# An antibody interface on the toxin YafQ

The target, bacterial mRNA interferase toxin YafQ: MRTIEYSTRFKKDYKRESKGQYRKTLDADLEAVLSLLLSDTPLPTKYKDHILIGNWGNYRECHIKPDLLLIYQLPDENTLSLARLGSHSELFS

The starting antibody Fv: VH: QVQLVQSGAEVKKPGASVKVSCKAFGYTDKLIAIHWVRQAPGQGLEWVGWISMRFPDKRYAQKFQGRVTMTRDTSISTAYMELSRLRSDDTAVYYCARRKMFDDSGFNSWGQGTMVTVSS VL: DIQMTQSPSSVSASVGDRVTIACQASQYDDNDVNWYQQRPGKAPQLLIYAASNLQSGVPSRFSGSGSGTDFTLTINSLQPEDFATYYCQQLLNLLATFGGGTKLEIK

Here is the predicted structure of the unmutated complex.
Amino acid sequence: MRTIEYSTRFKKDYKRESKGQYRKTLDADLEAVLSLLLSDTPLPTKYKDHILIGNWGNYRECHIKPDLLLIYQLPDENTLSLARLGSHSELFS
Amino acid sequence: QVQLVQSGAEVKKPGASVKVSCKAFGYTDKLIAIHWVRQAPGQGLEWVGWISMRFPDKRYAQKFQGRVTMTRDTSISTAYMELSRLRSDDTAVYYCARRKMFDDSGFNSWGQGTMVTVSS
Amino acid sequence: DIQMTQSPSSVSASVGDRVTIACQASQYDDNDVNWYQQRPGKAPQLLIYAASNLQSGVPSRFSGSGSGTDFTLTINSLQPEDFATYYCQQLLNLLATFGGGTKLEIK
Repeated sequence: MRTIEYSTRFKKDYKRESKGQYRKTLDADLEAVLSLLLSDTPLPTKYKDHILIGNWGNYRECHIKPDLLLIYQLPDENTLSLARLGSHSELFS
Repeated sequence: QVQLVQSGAEVKKPGASVKVSCKAFGYTDKLIAIHWVRQAPGQGLEWVGWISMRFPDKRYAQKFQGRVTMTRDTSISTAYMELSRLRSDDTAVYYCARRKMFDDSGFNSWGQGTMVTVSS
Repeated sequence: DIQMTQSPSSVSASVGDRVTIACQASQYDDNDVNWYQQRPGKAPQLLIYAASNLQSGVPSRFSGSGSGTDFTLTINSLQPEDFATYYCQQLLNLLATFGGGTKLEIK
């Protein structure tokens, strides 16, 4: 079972999204994805989980919703590191 | 609005164990941690540890490693803290407190406290 | 391990006074410092979170500031209900550490 870490930037992203358009479903959706990642369970295909390249090398991205992205990292066997949460435009513009 | 209600006061002898409960009312958010904080008479606040109410994730203060066990029963929204091999300096009020994971809101709900007295 | 050094340990003040309480963290981290009020025989209550944000329902005479390792709680124009013990807290990687407390007494 992994331990969760998260950055100051992830906390700000979460605060923004918890007041945004997905506020009513965010916690349930995030809980579902984190449960799978913490147990090393492969994410279902709908999450479109994949490795990022370039400046985000060694990070992964999944789609909690079609336009709500989680950027995360598995730096070792015991850690789940949360980096960013937000829309594609918020995270990559 | 979250309310935390704790089990009643306990009197124990040295070497025994105590298990304190903390039941949460009035919320449906699954992403919370229950922290445990104790306060000896006339003393300050001392953090004991936390347990996630959704994940099997928990952390204990190093001082309590090997003596504390935190558990939960999600079906009744209840967290538990068990402290073993009690000694007189474990006499304290034990509080549970709620924090939303990933939120910077601090410990925004506290239980009423449970007095644990350890005496011969 | 993080340690929080809180000062002063006690202060005597009159209604209407301004009081400042300081906390120094042993380790810098950008993570947030919270402030709590505890009245005798009661559980602590959150006043300030993330160094400077006022918790809902807390009077505006309370304010927090600071960053890095140095943080302060200021109470402007003390009221009779403000005589209590105050604690700072830092949360780092889900580990919590409290300061030693400041008892605010009526002069």

The site combines a helical face of YafQ, from Asp27 to Ser39, with the N-terminal strand around Ile4 and Tyr6 and the helix bearing Lys11 and Tyr14. Antibody residues are marked HC (heavy chain) or LC (light chain), and unmarked residues belong to the target. Numbering runs sequentially along each chain.

All structures here are models, and the effects on binding are predicted from them rather than measured. Each candidate is compared with the template, the best design so far.

## The heavy-chain loops and the target helices

Candidate 1 makes the replacement HC F102I in CDR-H3. The original ring lies among Ile4, Tyr6, Phe10, Tyr14, Leu30, Leu34 and Leu82. The candidate ranks worse. No reliable pose emerges, so the new contacts are unknown, but isoleucine is probably too small to fill this hydrophobic pocket.

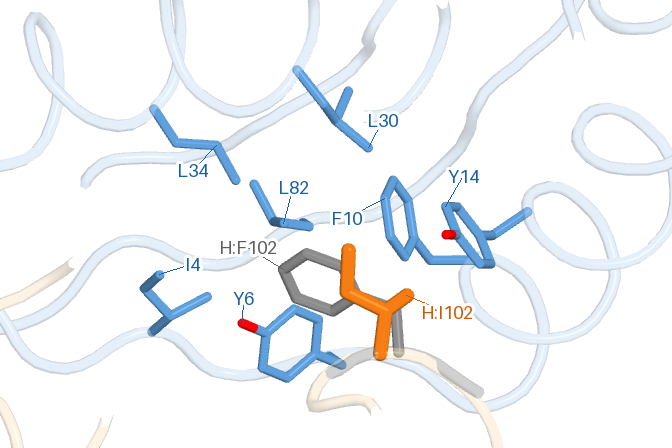
HC F102I, with the old side chain gray, the new one orange and target residues, including Tyr6, Phe10 and Tyr14, blue. Throughout, dashed lines are the polar contacts of just the one model drawn; only those that persist from model to model count as bonds in the text.

Candidate 2 carries HC L31R in CDR-H1, where leucine rests against Asp27 and Glu31. The ranking hardly moves, and the template stays. The pose shifts, with arginine against Tyr14 and HC Arg54 moving its packing from Glu31 to Asp27. These gains and losses may cancel.

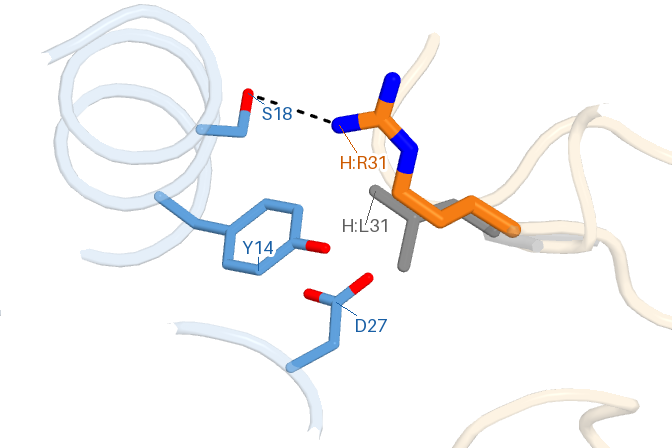
HC L31R near Tyr14, Ser18 and Asp27, with the old binder overlaid on the new pose.

In candidate 3, HC F55L replaces a CDR-H2 ring touching Glu31, Leu34, Ser35 and Leu38. The calculation strongly favors it, and it becomes the template. Leucine keeps these contacts except Ser35, while HC Pro56 reaches Leu38 and HC Asp57 hydrogen-bonds to the Ile4 backbone. A smaller hydrophobic group apparently lets the loop settle closer.

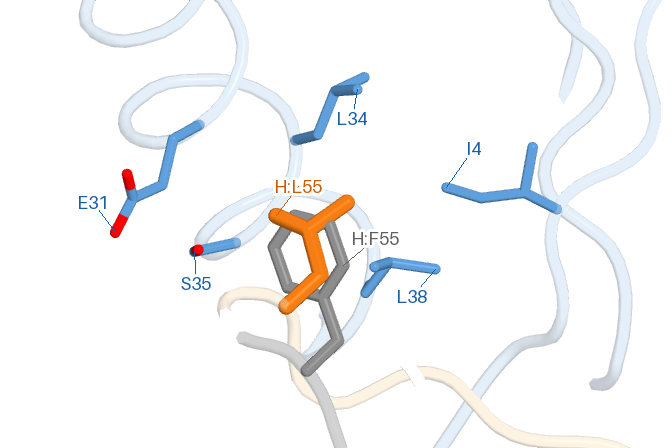
HC F55L with Ile4, Glu31, Leu34, Ser35 and Leu38.

## The N-terminal strand and the acidic patch

Candidate 4 is HC D57F + LC N93Y. The aspartate bonds to the Ile4 backbone, while the CDR-L3 asparagine touches Glu5 and bonds to the Tyr6 backbone. The pair ranks far worse. Phenylalanine lies against Thr3 and Ile4, tyrosine only grazes Tyr6, and both hydrogen bonds disappear. Bulky rings may fit poorly along the strand, though this pair cannot apportion the blame.

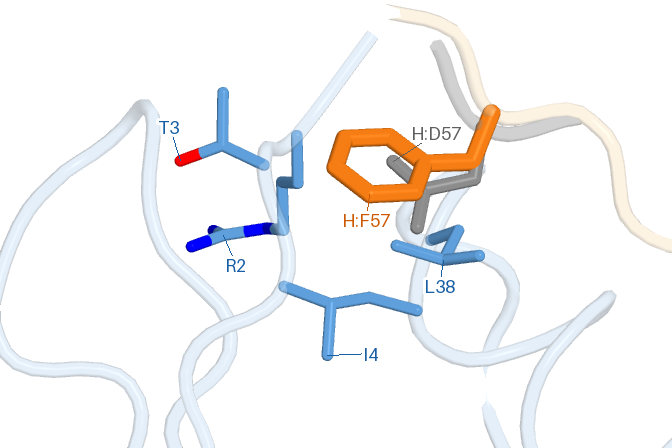
HC D57F beside Arg2, Thr3, Ile4 and Leu38.

Candidate 5 introduces HC K30R in CDR-H1, where lysine scarcely reaches Asp27. It ranks far better and is carried forward. Arginine lies along Asp27 and Ala28 and forms a salt bridge with Glu31. Since the charge is unchanged, greater reach and a broad, flat end group probably explain the gain.

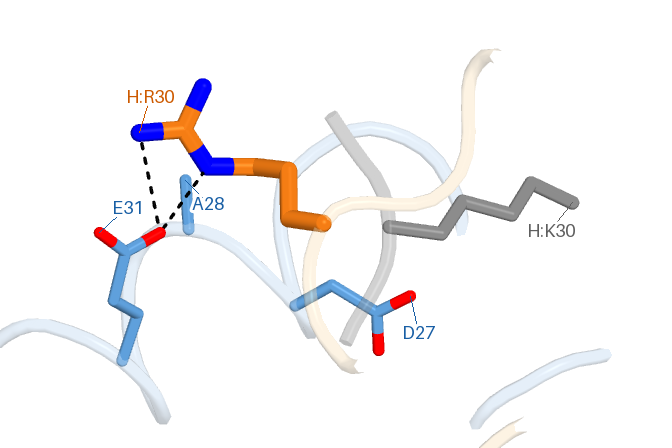
HC K30R with Asp27, Ala28 and Glu31.

Candidate 6, HC L55E, replaces the leucine now contacting Glu31, Leu34, Ser35 and Leu38. It is strongly disfavored. Glutamate retains only Glu31, bringing like charges together. Repulsion and lost hydrophobic contact likely both contribute.

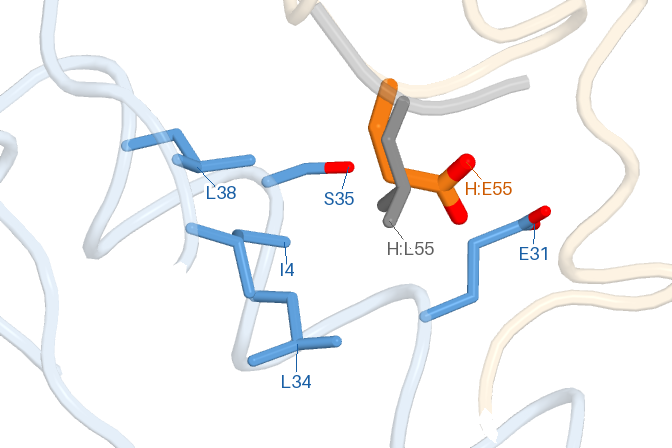
HC L55E among Glu31, Leu34, Ser35 and Leu38.

## CDR-H3 and CDR-H2 around the N-terminal region

Candidate 7 has HC D103A, at a CDR-H3 position that just brushes Lys11. It ranks about level, and the template is kept. Alanine is equally peripheral, although HC Asp104 gains a salt bridge to Lys11. The original carboxylate seems to contribute little.

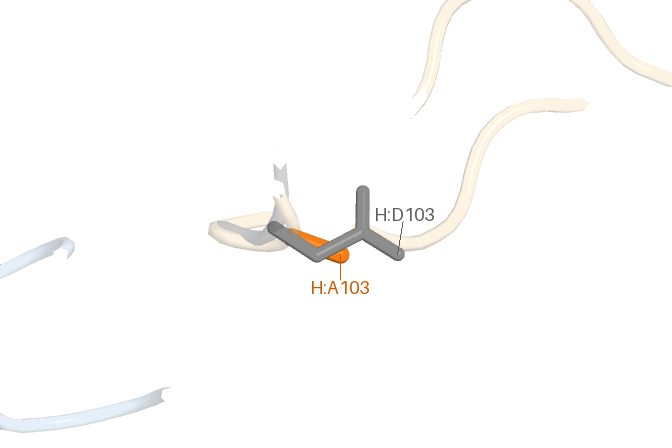
HC D103A, with no target residue near enough to draw.

Candidate 8 combines HC D57A + LC D29I. HC Asp57 touches Thr3 and Leu38 and hydrogen-bonds to Thr3 and the Ile4 backbone, whereas LC Asp29 has no persistent contact. The calculation shows no clear preference, so neither is adopted. Alanine touches Ile4 and Leu38, and isoleucine stays out of the interface. A new backbone hydrogen bond between HC Lys58 and Arg2 may offset the lost bonds.

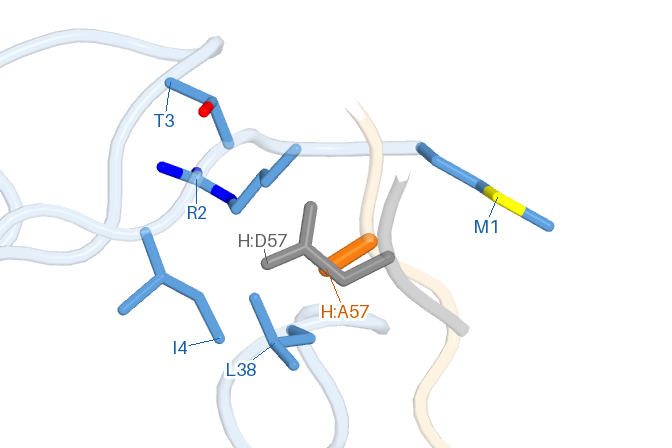
HC D57A beside Met1 through Ile4 and Leu38.

In candidate 9, HC D104H replaces an aspartate that forms a salt bridge with Lys15. The result ranks worse. Histidine meets Thr8 and Lys11 instead, and CDR-H2 loses contacts with Thr3, Ile4 and Ser35. An acid may suit this lysine-rich surface better, though the distant changes could also matter.

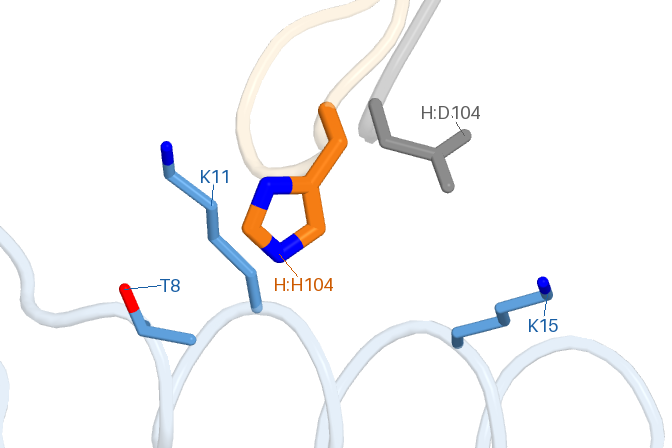
HC D104H with Thr8, Lys11 and Lys15.

Candidate 10 makes HC M101V, where methionine lightly touches Ile4 and Tyr14. The calculation disfavors it. Valine only skims Tyr14, and CDR-H1 and CDR-H2 lose some packing. The direct contacts explain little, but branching near the backbone might alter the shape of CDR-H3.

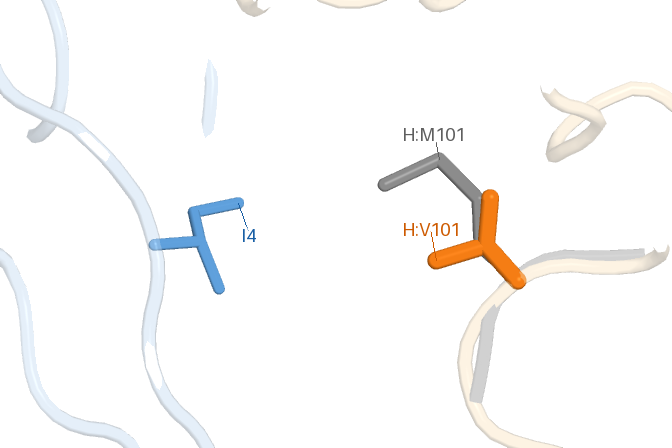
HC M101V near Ile4.

## CDR-H1 and the surface around Asp27

Candidate 11, HC R30Y, replaces the arginine that covers Asp27 and Ala28 and pairs with Glu31. Its rank is essentially unchanged, and arginine stays. Tyrosine contacts the same residues without a salt bridge, suggesting that covering this patch matters more than charge.

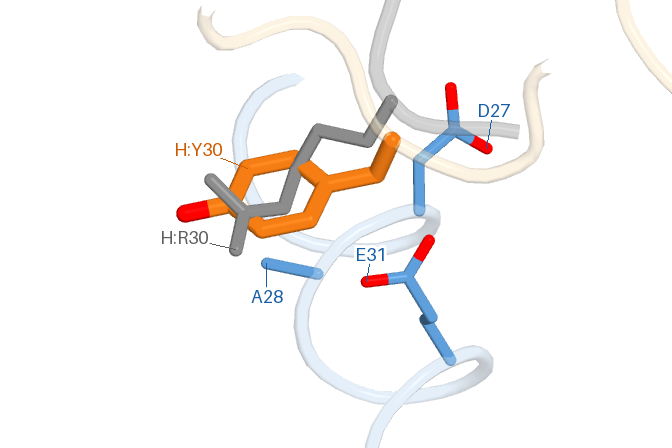
HC R30Y with Asp27, Ala28 and Glu31.

Candidate 12 is HC R30S + LC L94D, replacing that arginine and a CDR-L3 leucine lying against Tyr6. It ranks worse. Serine hardly reaches Asp27, while the new aspartate keeps the Tyr6 contact and adds a hydrogen bond to it. Lost coverage of the helix is a plausible cause, but neither replacement is isolated.

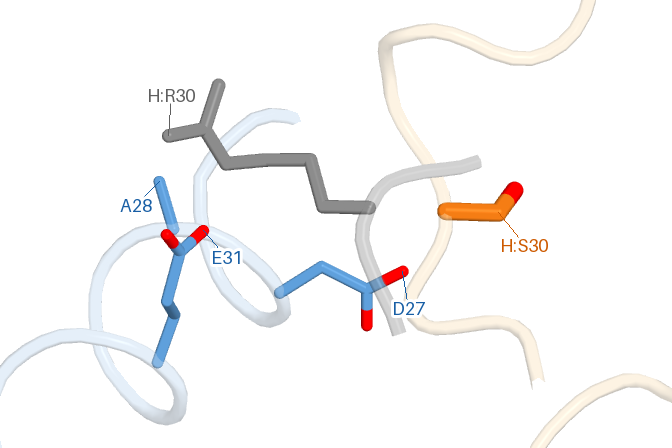
HC R30S with Asp27, Ala28 and Glu31.

Candidate 13 joins HC L31H + HC D57Y. The leucine touches Asp27, Leu30 and Glu31, and the aspartate bonds to Thr3 and Ile4. This combination is heavily disfavored. Histidine bonds to the Asp27 backbone but leaves Leu30. Tyrosine keeps the Ile4 bond but not the Thr3 bond, and HC Phe102 loses Ile4. Poorer hydrophobic packing may be responsible, through either replacement or both.

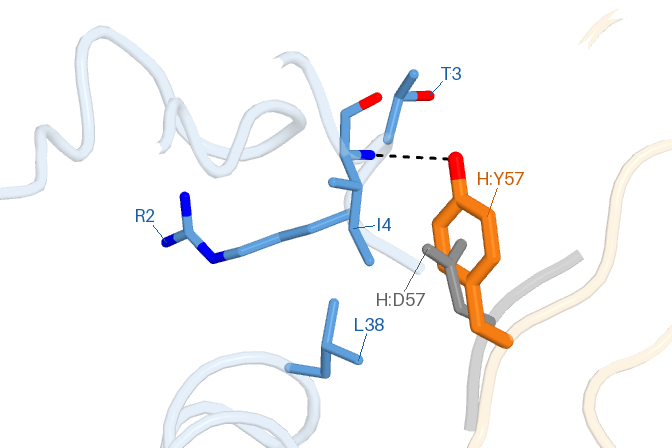
HC D57Y beside Arg2, Thr3, Ile4 and Leu38.

Candidate 14, HC L31F + HC R54G, changes the same leucine and a CDR-H2 arginine paired with Glu31. It ranks worse than the template. Phenylalanine keeps the leucine's contacts and adds Tyr14, but glycine cannot form a salt bridge, and HC Lys100 loses its bridge to Asp27. The lost charge pairing may outweigh the added packing.

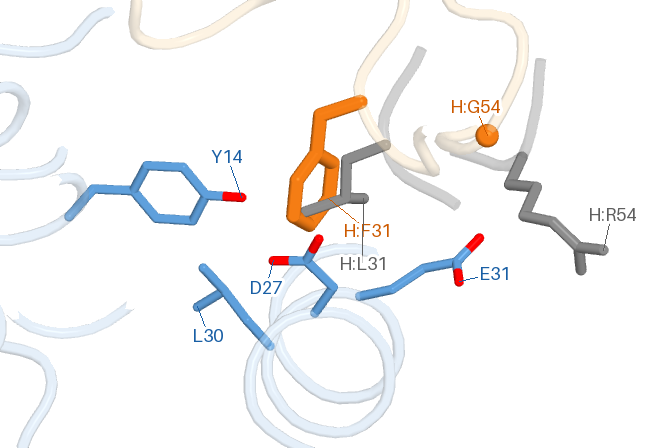
HC L31F + HC R54G with Tyr14, Asp27, Leu30 and Glu31.

## The surfaces around Leu38 and Tyr6

Candidate 15 makes HC D57F alone, replacing the aspartate that touches Leu38 and bonds to Thr3 and Ile4. It is disfavored. The ring rests on Thr3 and Ile4 without hydrogen bonds. Because alanine is tolerated in candidate 8, bulk seems the likelier problem. The larger drop in candidate 4, although on an earlier template, suggests that LC N93Y has its own cost.

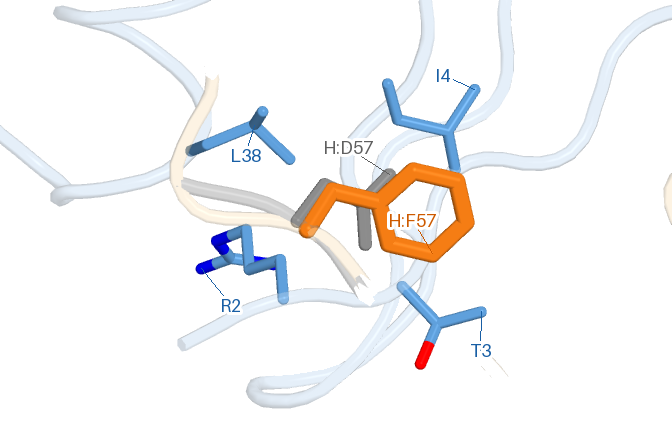
HC D57F with Arg2, Thr3, Ile4 and Leu38.

Candidate 16 places HC L55H where leucine spans Glu31, Leu34, Ser35 and Leu38. It ranks far worse. Histidine retains only Ser35 and Leu38. Like glutamate, it abandons Leu34, consistent with a preference for a nonpolar side chain here.

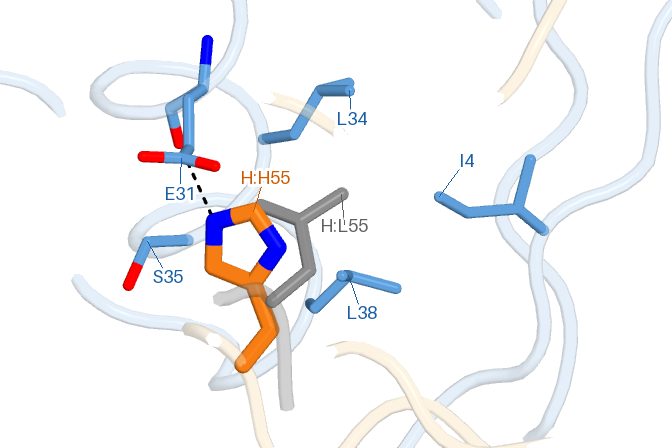
HC L55H among Glu31, Leu34, Ser35 and Leu38.

Candidate 17 carries HC R99F + HC D103T in CDR-H3, where the old residues graze Tyr6 and Lys11, respectively. The calculation favors the pair, which enters the template. Phenylalanine still only brushes Tyr6, threonine lightly touches Lys11 and Tyr14, and HC Asp104 loses its bridge to Lys15. These contacts do not explain the gain, and neither replacement can be credited alone.

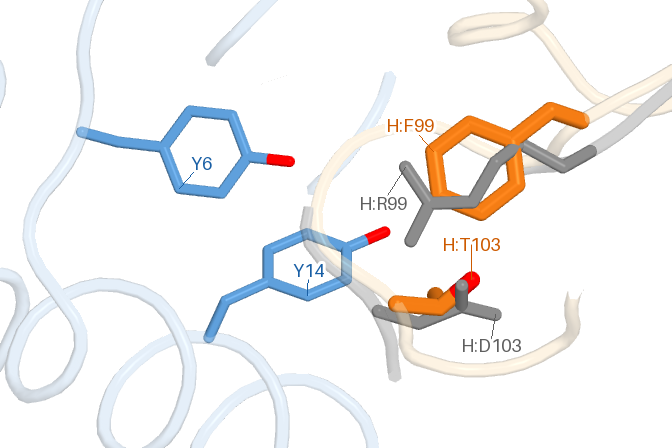
HC R99F + HC D103T near Tyr6 and Tyr14.

## The whole interface

Candidate 17 is the best design overall. It carries HC K30R + F55L + R99F + D103T and ranks far better than the start, with a confidently predicted interface.

Its sequence: VH: QVQLVQSGAEVKKPGASVKVSCKAFGYTDRLIAIHWVRQAPGQGLEWVGWISMRLPDKRYAQKFQGRVTMTRDTSISTAYMELSRLRSDDTAVYYCARFKMFTDSGFNSWGQGTMVTVSS VL: DIQMTQSPSSVSASVGDRVTIACQASQYDDNDVNWYQQRPGKAPQLLIYAASNLQSGVPSRFSGSGSGTDFTLTINSLQPEDFATYYCQQLLNLLATFGGGTKLEIK

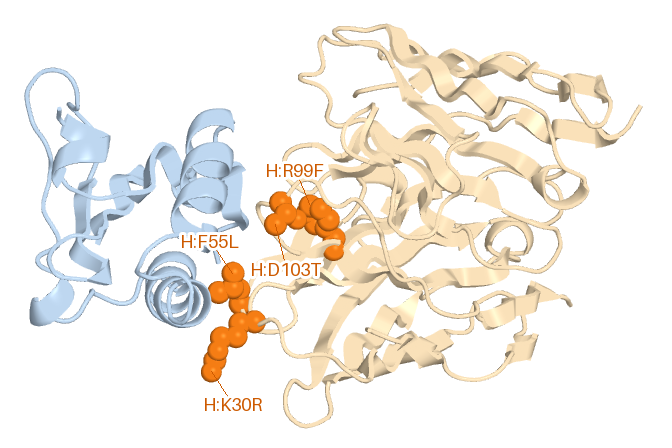
The final complex, with YafQ pale blue, the antibody pale orange and side chains that differ from the start as orange spheres.

The predictions favor a hydrophobic center with closely fitted side chains. HC Phe102 supplies an aromatic ring for the pocket around Tyr6, Phe10 and Tyr14, while HC Leu55 suits the surface at Leu34 and Leu38 better than a ring or an acid. Beside them, HC position 30 needs a large side chain, arginine or tyrosine, that reaches across Asp27, Ala28 and Glu31. HC Leu31 adds packing there, and HC Arg54 and HC Lys100 complement the negative charge.

Along the strand, the models prefer small residues: aspartate or apparently alanine at HC 57, and probably asparagine at LC 93. In CDR-H3, they favor keeping HC Met101 and HC Asp104 and taking HC Phe99 with HC Thr103 as a pair. They argue against isoleucine at HC 102, polar groups at HC 55, aromatic bulk at HC 57 and, less certainly, very short side chains facing Glu31.